Biochemist: How does a small protein grip a helical surface where oily leucine, isoleucine and phenylalanine side chains lie among polar and charged groups? That is the problem posed by our target, an HTH arsR-type domain-containing protein from the Bacteroidota/Chlorobiota group.

The target sequence is: MAKKNTDKNKKLVAFFKAIAHPTRMSIVQLLMEQEQLTVNTICEKLDLEQSLTSHHLAGMRKSGLLTSKRNGKNIYYMLGSPKIKDILGSIKELL

The starting minibinder, 63 residues long, is: PLTEAEFRELRRAKARVERSGADADLAADTRVFLRLVPKARGSRRSRRVMRDALEFLMRRYQQ

A model of the two together, with the target as the first chain:
């Protein structure tokens, strides 16, 4: 197998790991409802510790599931692309 | 909705994932599920099959 195909497989597995966690799916649900949120707002809405939430957000960003932007003192997280939003929405509806 | 060929493809991918040991090429079957997810919503039978497949995959990846 070519090196390029191995990289695609790793990205697909990472993508599934990012969505196959109850906390991460809850974060996805919030971001489908509100286009962007800070870590503090996510923690508040889900009643989570900041360190745990930051861990999930970092992993989800690394996989491409989320992206982030700095705006002033805050970092805002959002879903990574329109295609990912459509796929995630379909998965949430099916489950 | 899924075509008959797509539905067969979905069922075969699900069966492969369910039979698979730790070394199975889950990435190929995962790509089938992701490609077909939006269309699987179009009928009750394909929604159920896709839901079962996704739930099985999520349990595998959480371990």
């Amino acid at each position: 197998m070519a090196k390029k195909n191995t990289d695609k497989n790793k990205k697909l597995v990472a993508f599934f790991k990012a969505i196959a966690h109850p906390t991460r799916m809850s974060i996805v649900q919030l971001l489908m409802e509100q286009e962007q949120l800070t870590v503090n707002t996510i923690c508040e809405k889900l009643d989570l510790e900041q360190s745990l939430t930051s861990h999930h957000l970092a992993g989800m960003r690394k996989s491409g599931l989320l992206t982030s932007k700095r705006n002033g003192k805050n970092i805002y997280y959002m879903l990574g692309s329109p295609k990912i939003k459509d796929i995630l929405g379909s998965i949430k509806e099916l489950l | 909705p899924l075509t008959e060929a797509e539905f067969r493809e979905l069922r075969r991918a699900k069966a492969r994932v369910e039979r698979s040991g730790a070394d199975a090429d889950l990435a190929a079957d995962t790509r089938v599920f992701l490609r077909l997810v939006p269309k699987a919503r179009g009928s009750r039978r394909s929604r159920r099959v896709m839901r079962d497949a996704l739930e099985f995959l999520m349990r595998r990846y959480q371990q």

Structural biologist: Every structure and binding outcome here is computed, not measured. The binder's second and third helices meet the target, covering F15 and F16 on one target helix and I91 and L94 on another. Each round makes replacements in the parent sequence, meaning the best design so far.

Biochemist: Does P38→H, in the binder's second helix, do anything to binding at all?

Structural biologist: Not really, it is predicted to be neutral. Proline only grazes target S90, whereas histidine hydrogen-bonds to it. Elsewhere, some packing shifts and binder Q62 loses its hydrogen bond to the target's A20 backbone, so gains and losses may cancel. The parent sequence keeps proline.

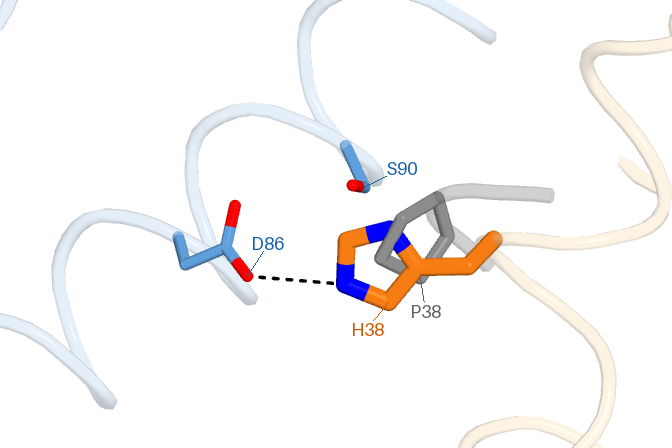
P38→H beside target D86 and S90, with the old side chain gray, the new one orange and target residues blue. Only one of the repeated predictions is pictured each time, with dashes for its possible hydrogen bonds; the text follows the consensus of the predictions, so the two can differ.

Biochemist: Is it true that Y61→P, in the third helix, would leave binding unaffected?

Structural biologist: No, predicted binding drops. The tyrosine lies against target V13 and F16. The variant cannot be placed reliably, so its contacts are unknown, but proline removes both the aromatic ring and a backbone hydrogen-bond donor, and either loss could matter.

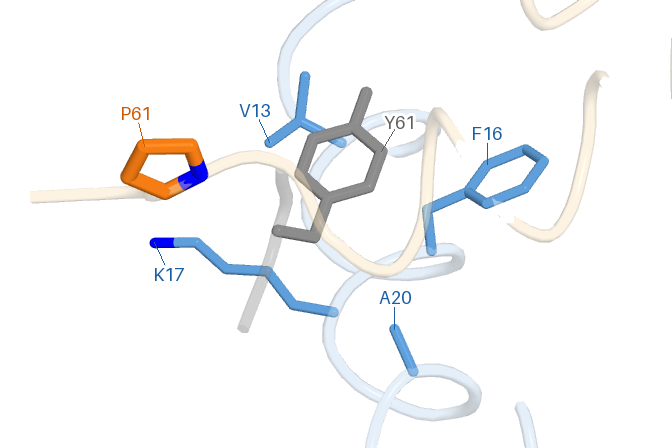
Y61→P laid onto the earlier design's pose, with target V13, F16, K17 and A20.

Biochemist: Suppose I say Y61→V would impair recognition of the target. True?

Structural biologist: True, recognition is expected to suffer. Again no dependable pose emerges. Valine retains the backbone donor, so proline's backbone effect is probably not the whole story. Both replacements suggest that the patch at target V13 and F16 benefits from tyrosine's reach and broad ring. Y61 stays.

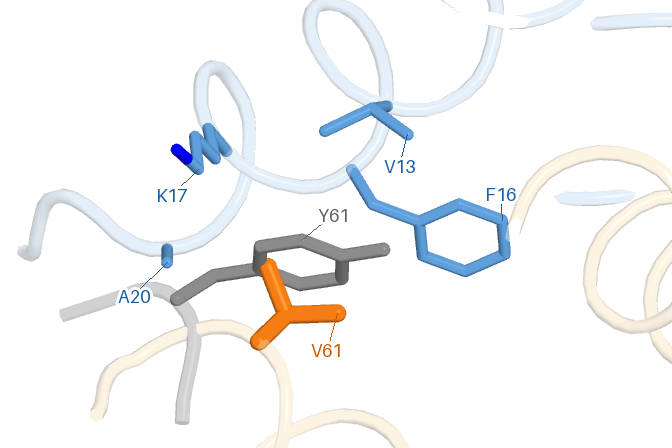
Y61→V with target V13, F16, K17 and A20.

Biochemist: Would the V37→I variant be expected to bind less well than the parent sequence?

Structural biologist: No, comparable binding is expected. From the second helix, valine touches target S90 and I91, while isoleucine touches I91 and L94. Binder R41 also trades packing against target E93 for a hydrogen bond to S90. The extra carbon seems merely to redistribute contact, and valine is retained.

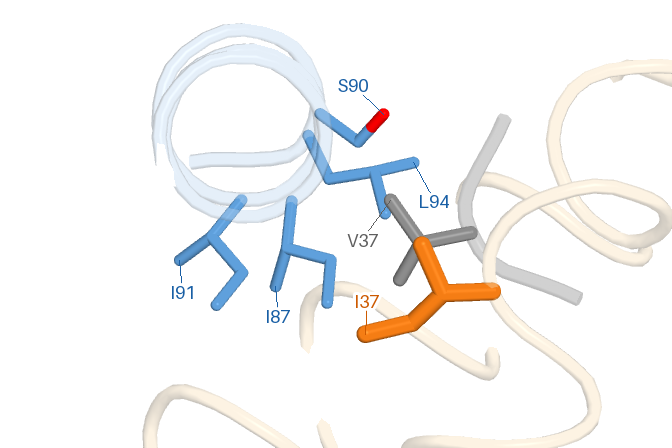
V37→I with target I87, S90, I91 and L94.

Biochemist: True or false: the Q62→I variant is predicted to bind less tightly than the parent sequence.

Structural biologist: True, its predicted grip is looser. Near the end of the third helix, glutamine rests on target A20 and hydrogen-bonds to its backbone. Isoleucine's side chain cannot make that bond, and its branching may fit poorly, but without a trustworthy pose the cause is uncertain. It is not adopted.

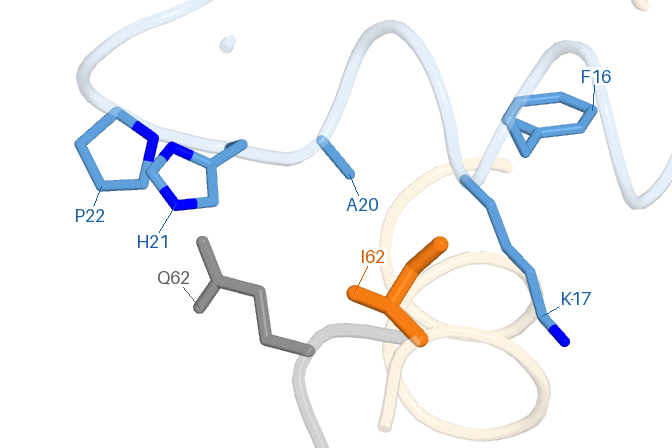
Q62→I with target F16, K17, A20, H21 and P22.

Biochemist: Does E55→P do anything to binding?

Structural biologist: Yes, it weakens predicted binding. Glutamate leans on target L95, and the variant has no well-defined placement. Proline in the middle of the third helix plausibly distorts the segment carrying the binder's L54, L57 and M58. Glutamate stays.

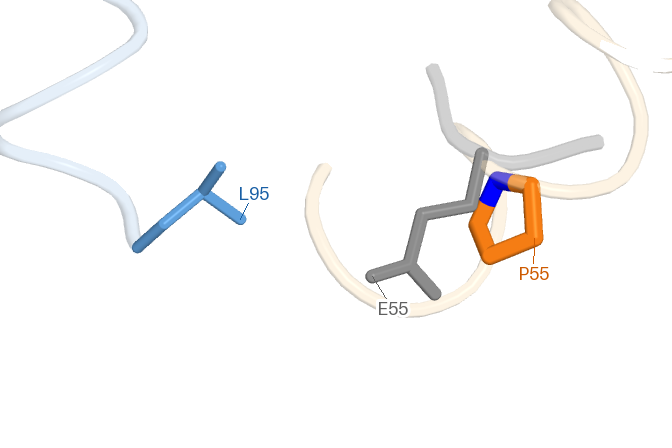
E55→P with target L95.

Biochemist: Is it true that T30→L, in the second helix, would leave binding unaffected?

Structural biologist: No, predicted binding rises greatly. Threonine contacts only target F16, while leucine spans L12, V13 and F16. Binder L34 also gains target L12, although binder E55 leaves target L95. Fuller coverage of this nonpolar patch probably explains the gain in this setting. The variant becomes the parent sequence.

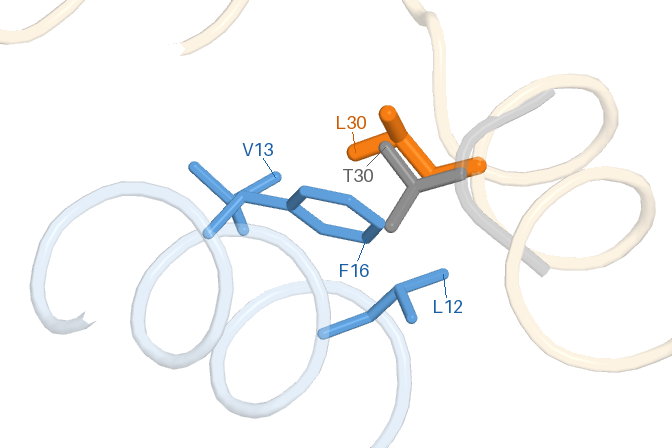
T30→L with target L12, V13 and F16.

Biochemist: L57→W, in the third helix, would impair recognition. True?

Structural biologist: True, modelled recognition is severely impaired. Both side chains touch target F16, but with tryptophan, binder L34 loses target L12, and binder R41 loses its packing against target E93 and L94. The bulky indole may push neighboring surfaces out of register. Leucine is kept.

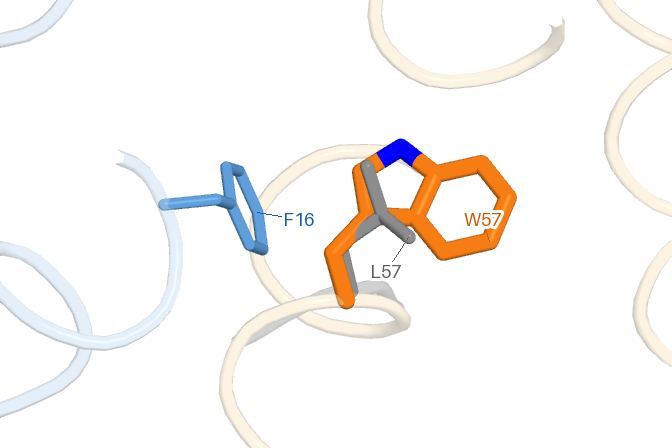
L57→W with target F16.

Biochemist: Would L10→I, in the first helix, be expected to give weaker binding?

Structural biologist: No, better binding is predicted. Neither residue makes a steady target contact, so local contacts don't explain it. Farther away, the backbones of binder A24 and L26 gain hydrogen bonds to target N9, and binder D25 bonds to the target's T6 backbone, while binder R31 loses its bond to N9. Isoleucine may alter how the binder's helices settle together. I10 joins the parent sequence.

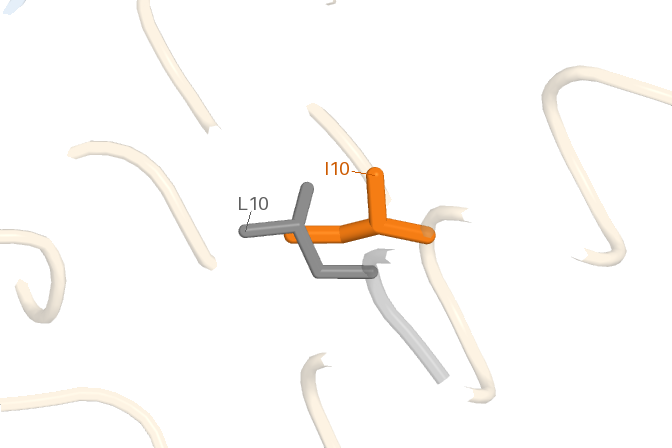
L10→I, with no target residue close enough to be drawn.

Biochemist: True or false: the Q62→A variant is modelled to bind less tightly than this parent sequence.

Structural biologist: True, far less tightly by prediction. Glutamine now only brushes target A20, as does alanine, so that contact explains little. The hydrogen bonds from binder A24, D25 and L26 disappear, while binder R31 regains target N9 and binder R41 forms a salt bridge with target E93. That suggests a wider repositioning. The parent sequence is unchanged.

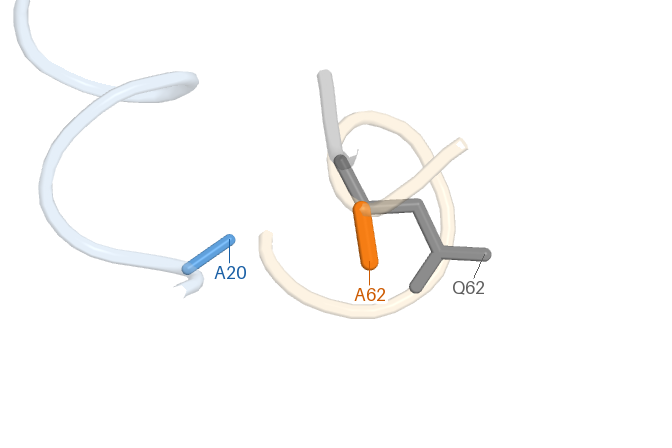
Q62→A with target A20.

Biochemist: Do A27→V, L30→S and Q62→A together do anything to binding?

Structural biologist: Yes, they strengthen predicted binding. Alanine 27 sits against target K8 and N9, with a backbone hydrogen bond to N9, whereas valine just skims N9, L12 and V13. Serine 30, though small and polar, keeps leucine's contacts with target L12 and F16, and position 62 still hardly meets A20.

The bonds from binder A24, D25 and L26 go, but binder R31 bonds to target N9, and binder F33 settles against target F16 and I91. Perhaps a smaller residue 30 makes room for that ring, though this round isolates no single replacement. All three enter the parent sequence.

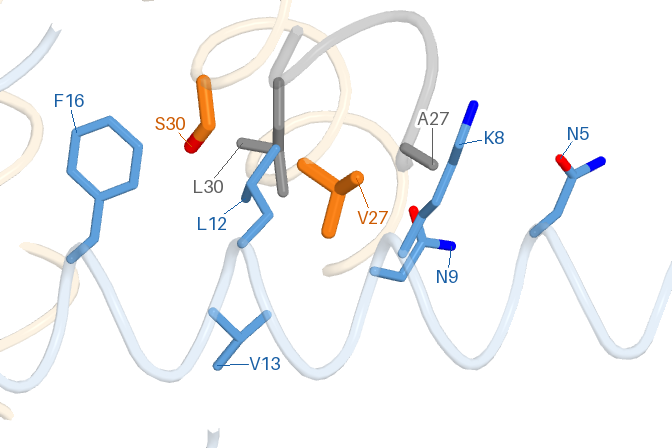
L30→S and A27→V with target N5, K8, N9, L12, V13 and F16.

Biochemist: Is it true that R51→A, in the third helix, would leave binding unaffected?

Structural biologist: No, computed binding falls sharply. Arginine lies along target L94 and hydrogen-bonds to its backbone; alanine keeps the contact but loses the bond. Binder F33 also parts from target F16, I91 and L94. The long donor side chain may secure the target's end in a position that suits the ring. R51 stays.

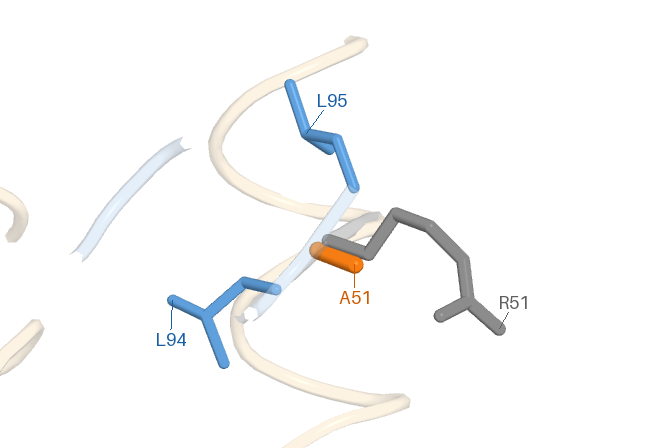
R51→A with target L94 and L95.

Biochemist: Restoring glutamine with A62→Q would impair recognition. True?

Structural biologist: True, predicted recognition is much poorer. Glutamine turns a glancing contact with target A20 into packing and a hydrogen bond to its backbone, yet binder F33 loses target F16, I91 and L94. Alanine is thus favored here and is kept, although glutamine is favored alongside A27 and L30. The preference apparently depends on how the rest of the binder sits.

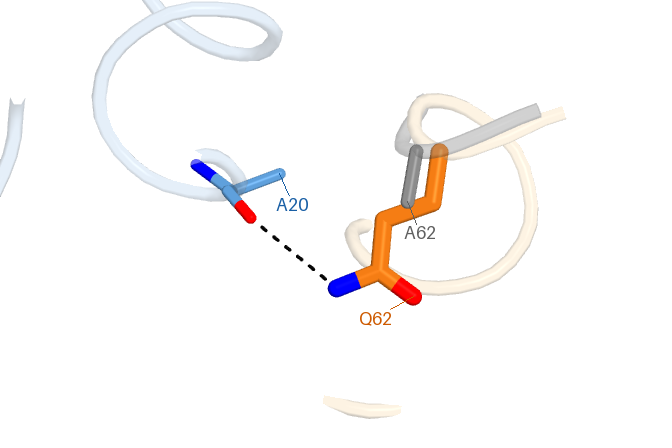
A62→Q with target A20.

Biochemist: Would a variant combining V27→L, V37→Y and M58→V be expected to bind less well?

Structural biologist: Yes, much weaker binding is predicted. In the parent sequence, V27 lightly touches target N9, L12 and V13, V37 meets target S90 and L94, and M58 covers target I19 and A20. The variant has no reliable placement. Tyrosine might crowd its site, or valine might lack methionine's reach, but the effects cannot be separated. None is carried forward.

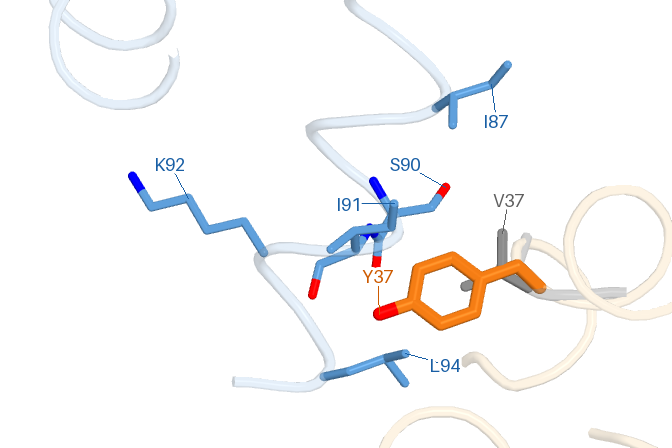
V37→Y laid onto the earlier design's pose, with target I87, S90, I91, K92 and L94.

Biochemist: True or false: with R31→L, F33→L and M50→V, the binder is expected to hold less tightly.

Structural biologist: True, it is predicted to hold far less tightly. Binder R31 bonds to target N9 and touches L12, F33 bridges target F16, I91 and L94, and M50 rests on target L94. The replacements remove a side-chain donor, an aromatic ring and some length. Any could matter, and the variant's pose is too uncertain to tell. The parent sequence stands.

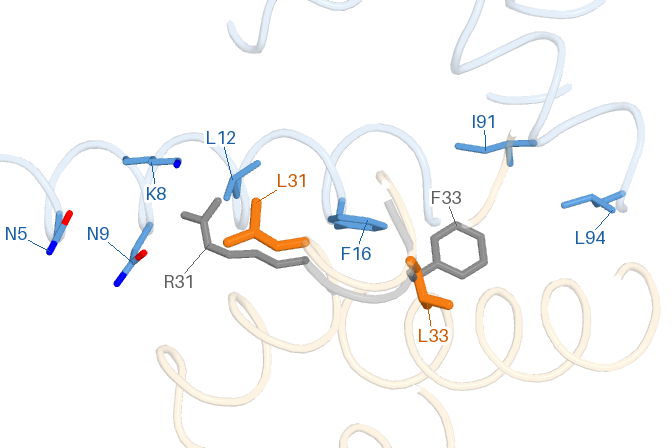
R31→L and F33→L with target N5, K8, N9, L12, F16, I91 and L94.

Biochemist: Does L57→V do anything to binding?

Structural biologist: Yes, it greatly weakens modelled binding. Valine still touches target F16, as leucine does, but binder F33 loses target F16, I91 and L94. Since larger tryptophan also fares poorly, this position seems to need leucine's size and shape, beyond simply being nonpolar. Leucine remains.

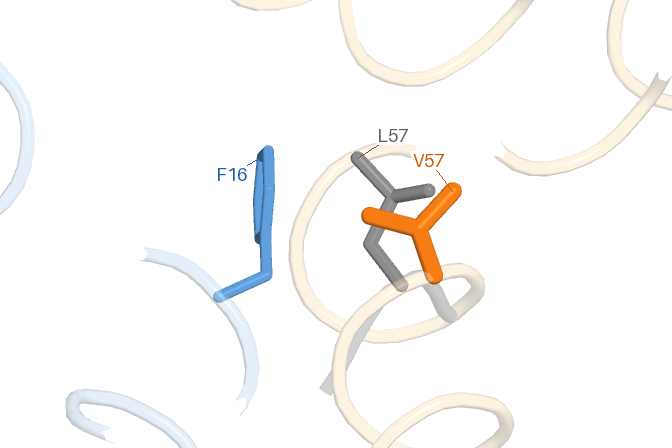
L57→V with target F16.

Biochemist: Is it true that L54→M, in the third helix, would leave binding unaffected?

Structural biologist: No, a large drop is predicted. Leucine contacts target L95, whereas methionine reaches F16 and I91. Binder F33 loses those same partners, along with target L94, so the flexible methionine may compete for the ring's space. It is not kept.

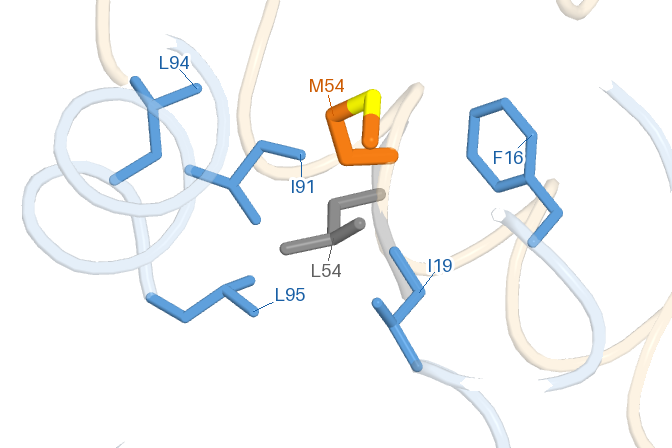
L54→M with target F16, I19, I91, L94 and L95.

Biochemist: Which design comes out best overall?

Structural biologist: The one carrying L10→I, A27→V, T30→S and Q62→A relative to the start. It is predicted to bind far better than the starting design, and its interface is modelled with confidence.

Its sequence is: PLTEAEFREIRRAKARVERSGADADLVADSRVFLRLVPKARGSRRSRRVMRDALEFLMRRYAQ

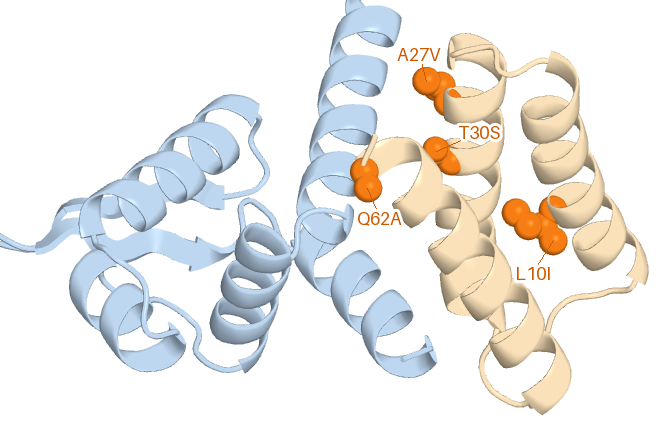
The whole final complex, with the target pale blue, the binder pale orange and side chains that differ from the start as orange spheres.

Biochemist: What does this target want from a binder, then?

Structural biologist: The predictions favor closely fitted nonpolar coverage around target F16 and L94. On the binder, that means aromatic F33 bridging the two target helices, aromatic Y61 over target V13, F16 and K17, and leucines at 54 and 57. Binder L34, V37, M50 and M58 complete that surface, though their individual importance is less clear. At the edges, long hydrogen-bond donors appear suitable: R31 for target N9, R47 for the target's E93 backbone and, best supported, R51 for the target's L94 backbone.

They also favor isoleucine at binder position 10, away from the interface, and choosing positions 27, 30 and 62 together, with valine, serine and alanine the best combination seen. They disfavor proline at 55 or 61, shortening R51 or Y61, and resizing L57. Above all, they caution against gaining a local contact at the expense of F33, whose packing disappears in several of the steepest predicted losses.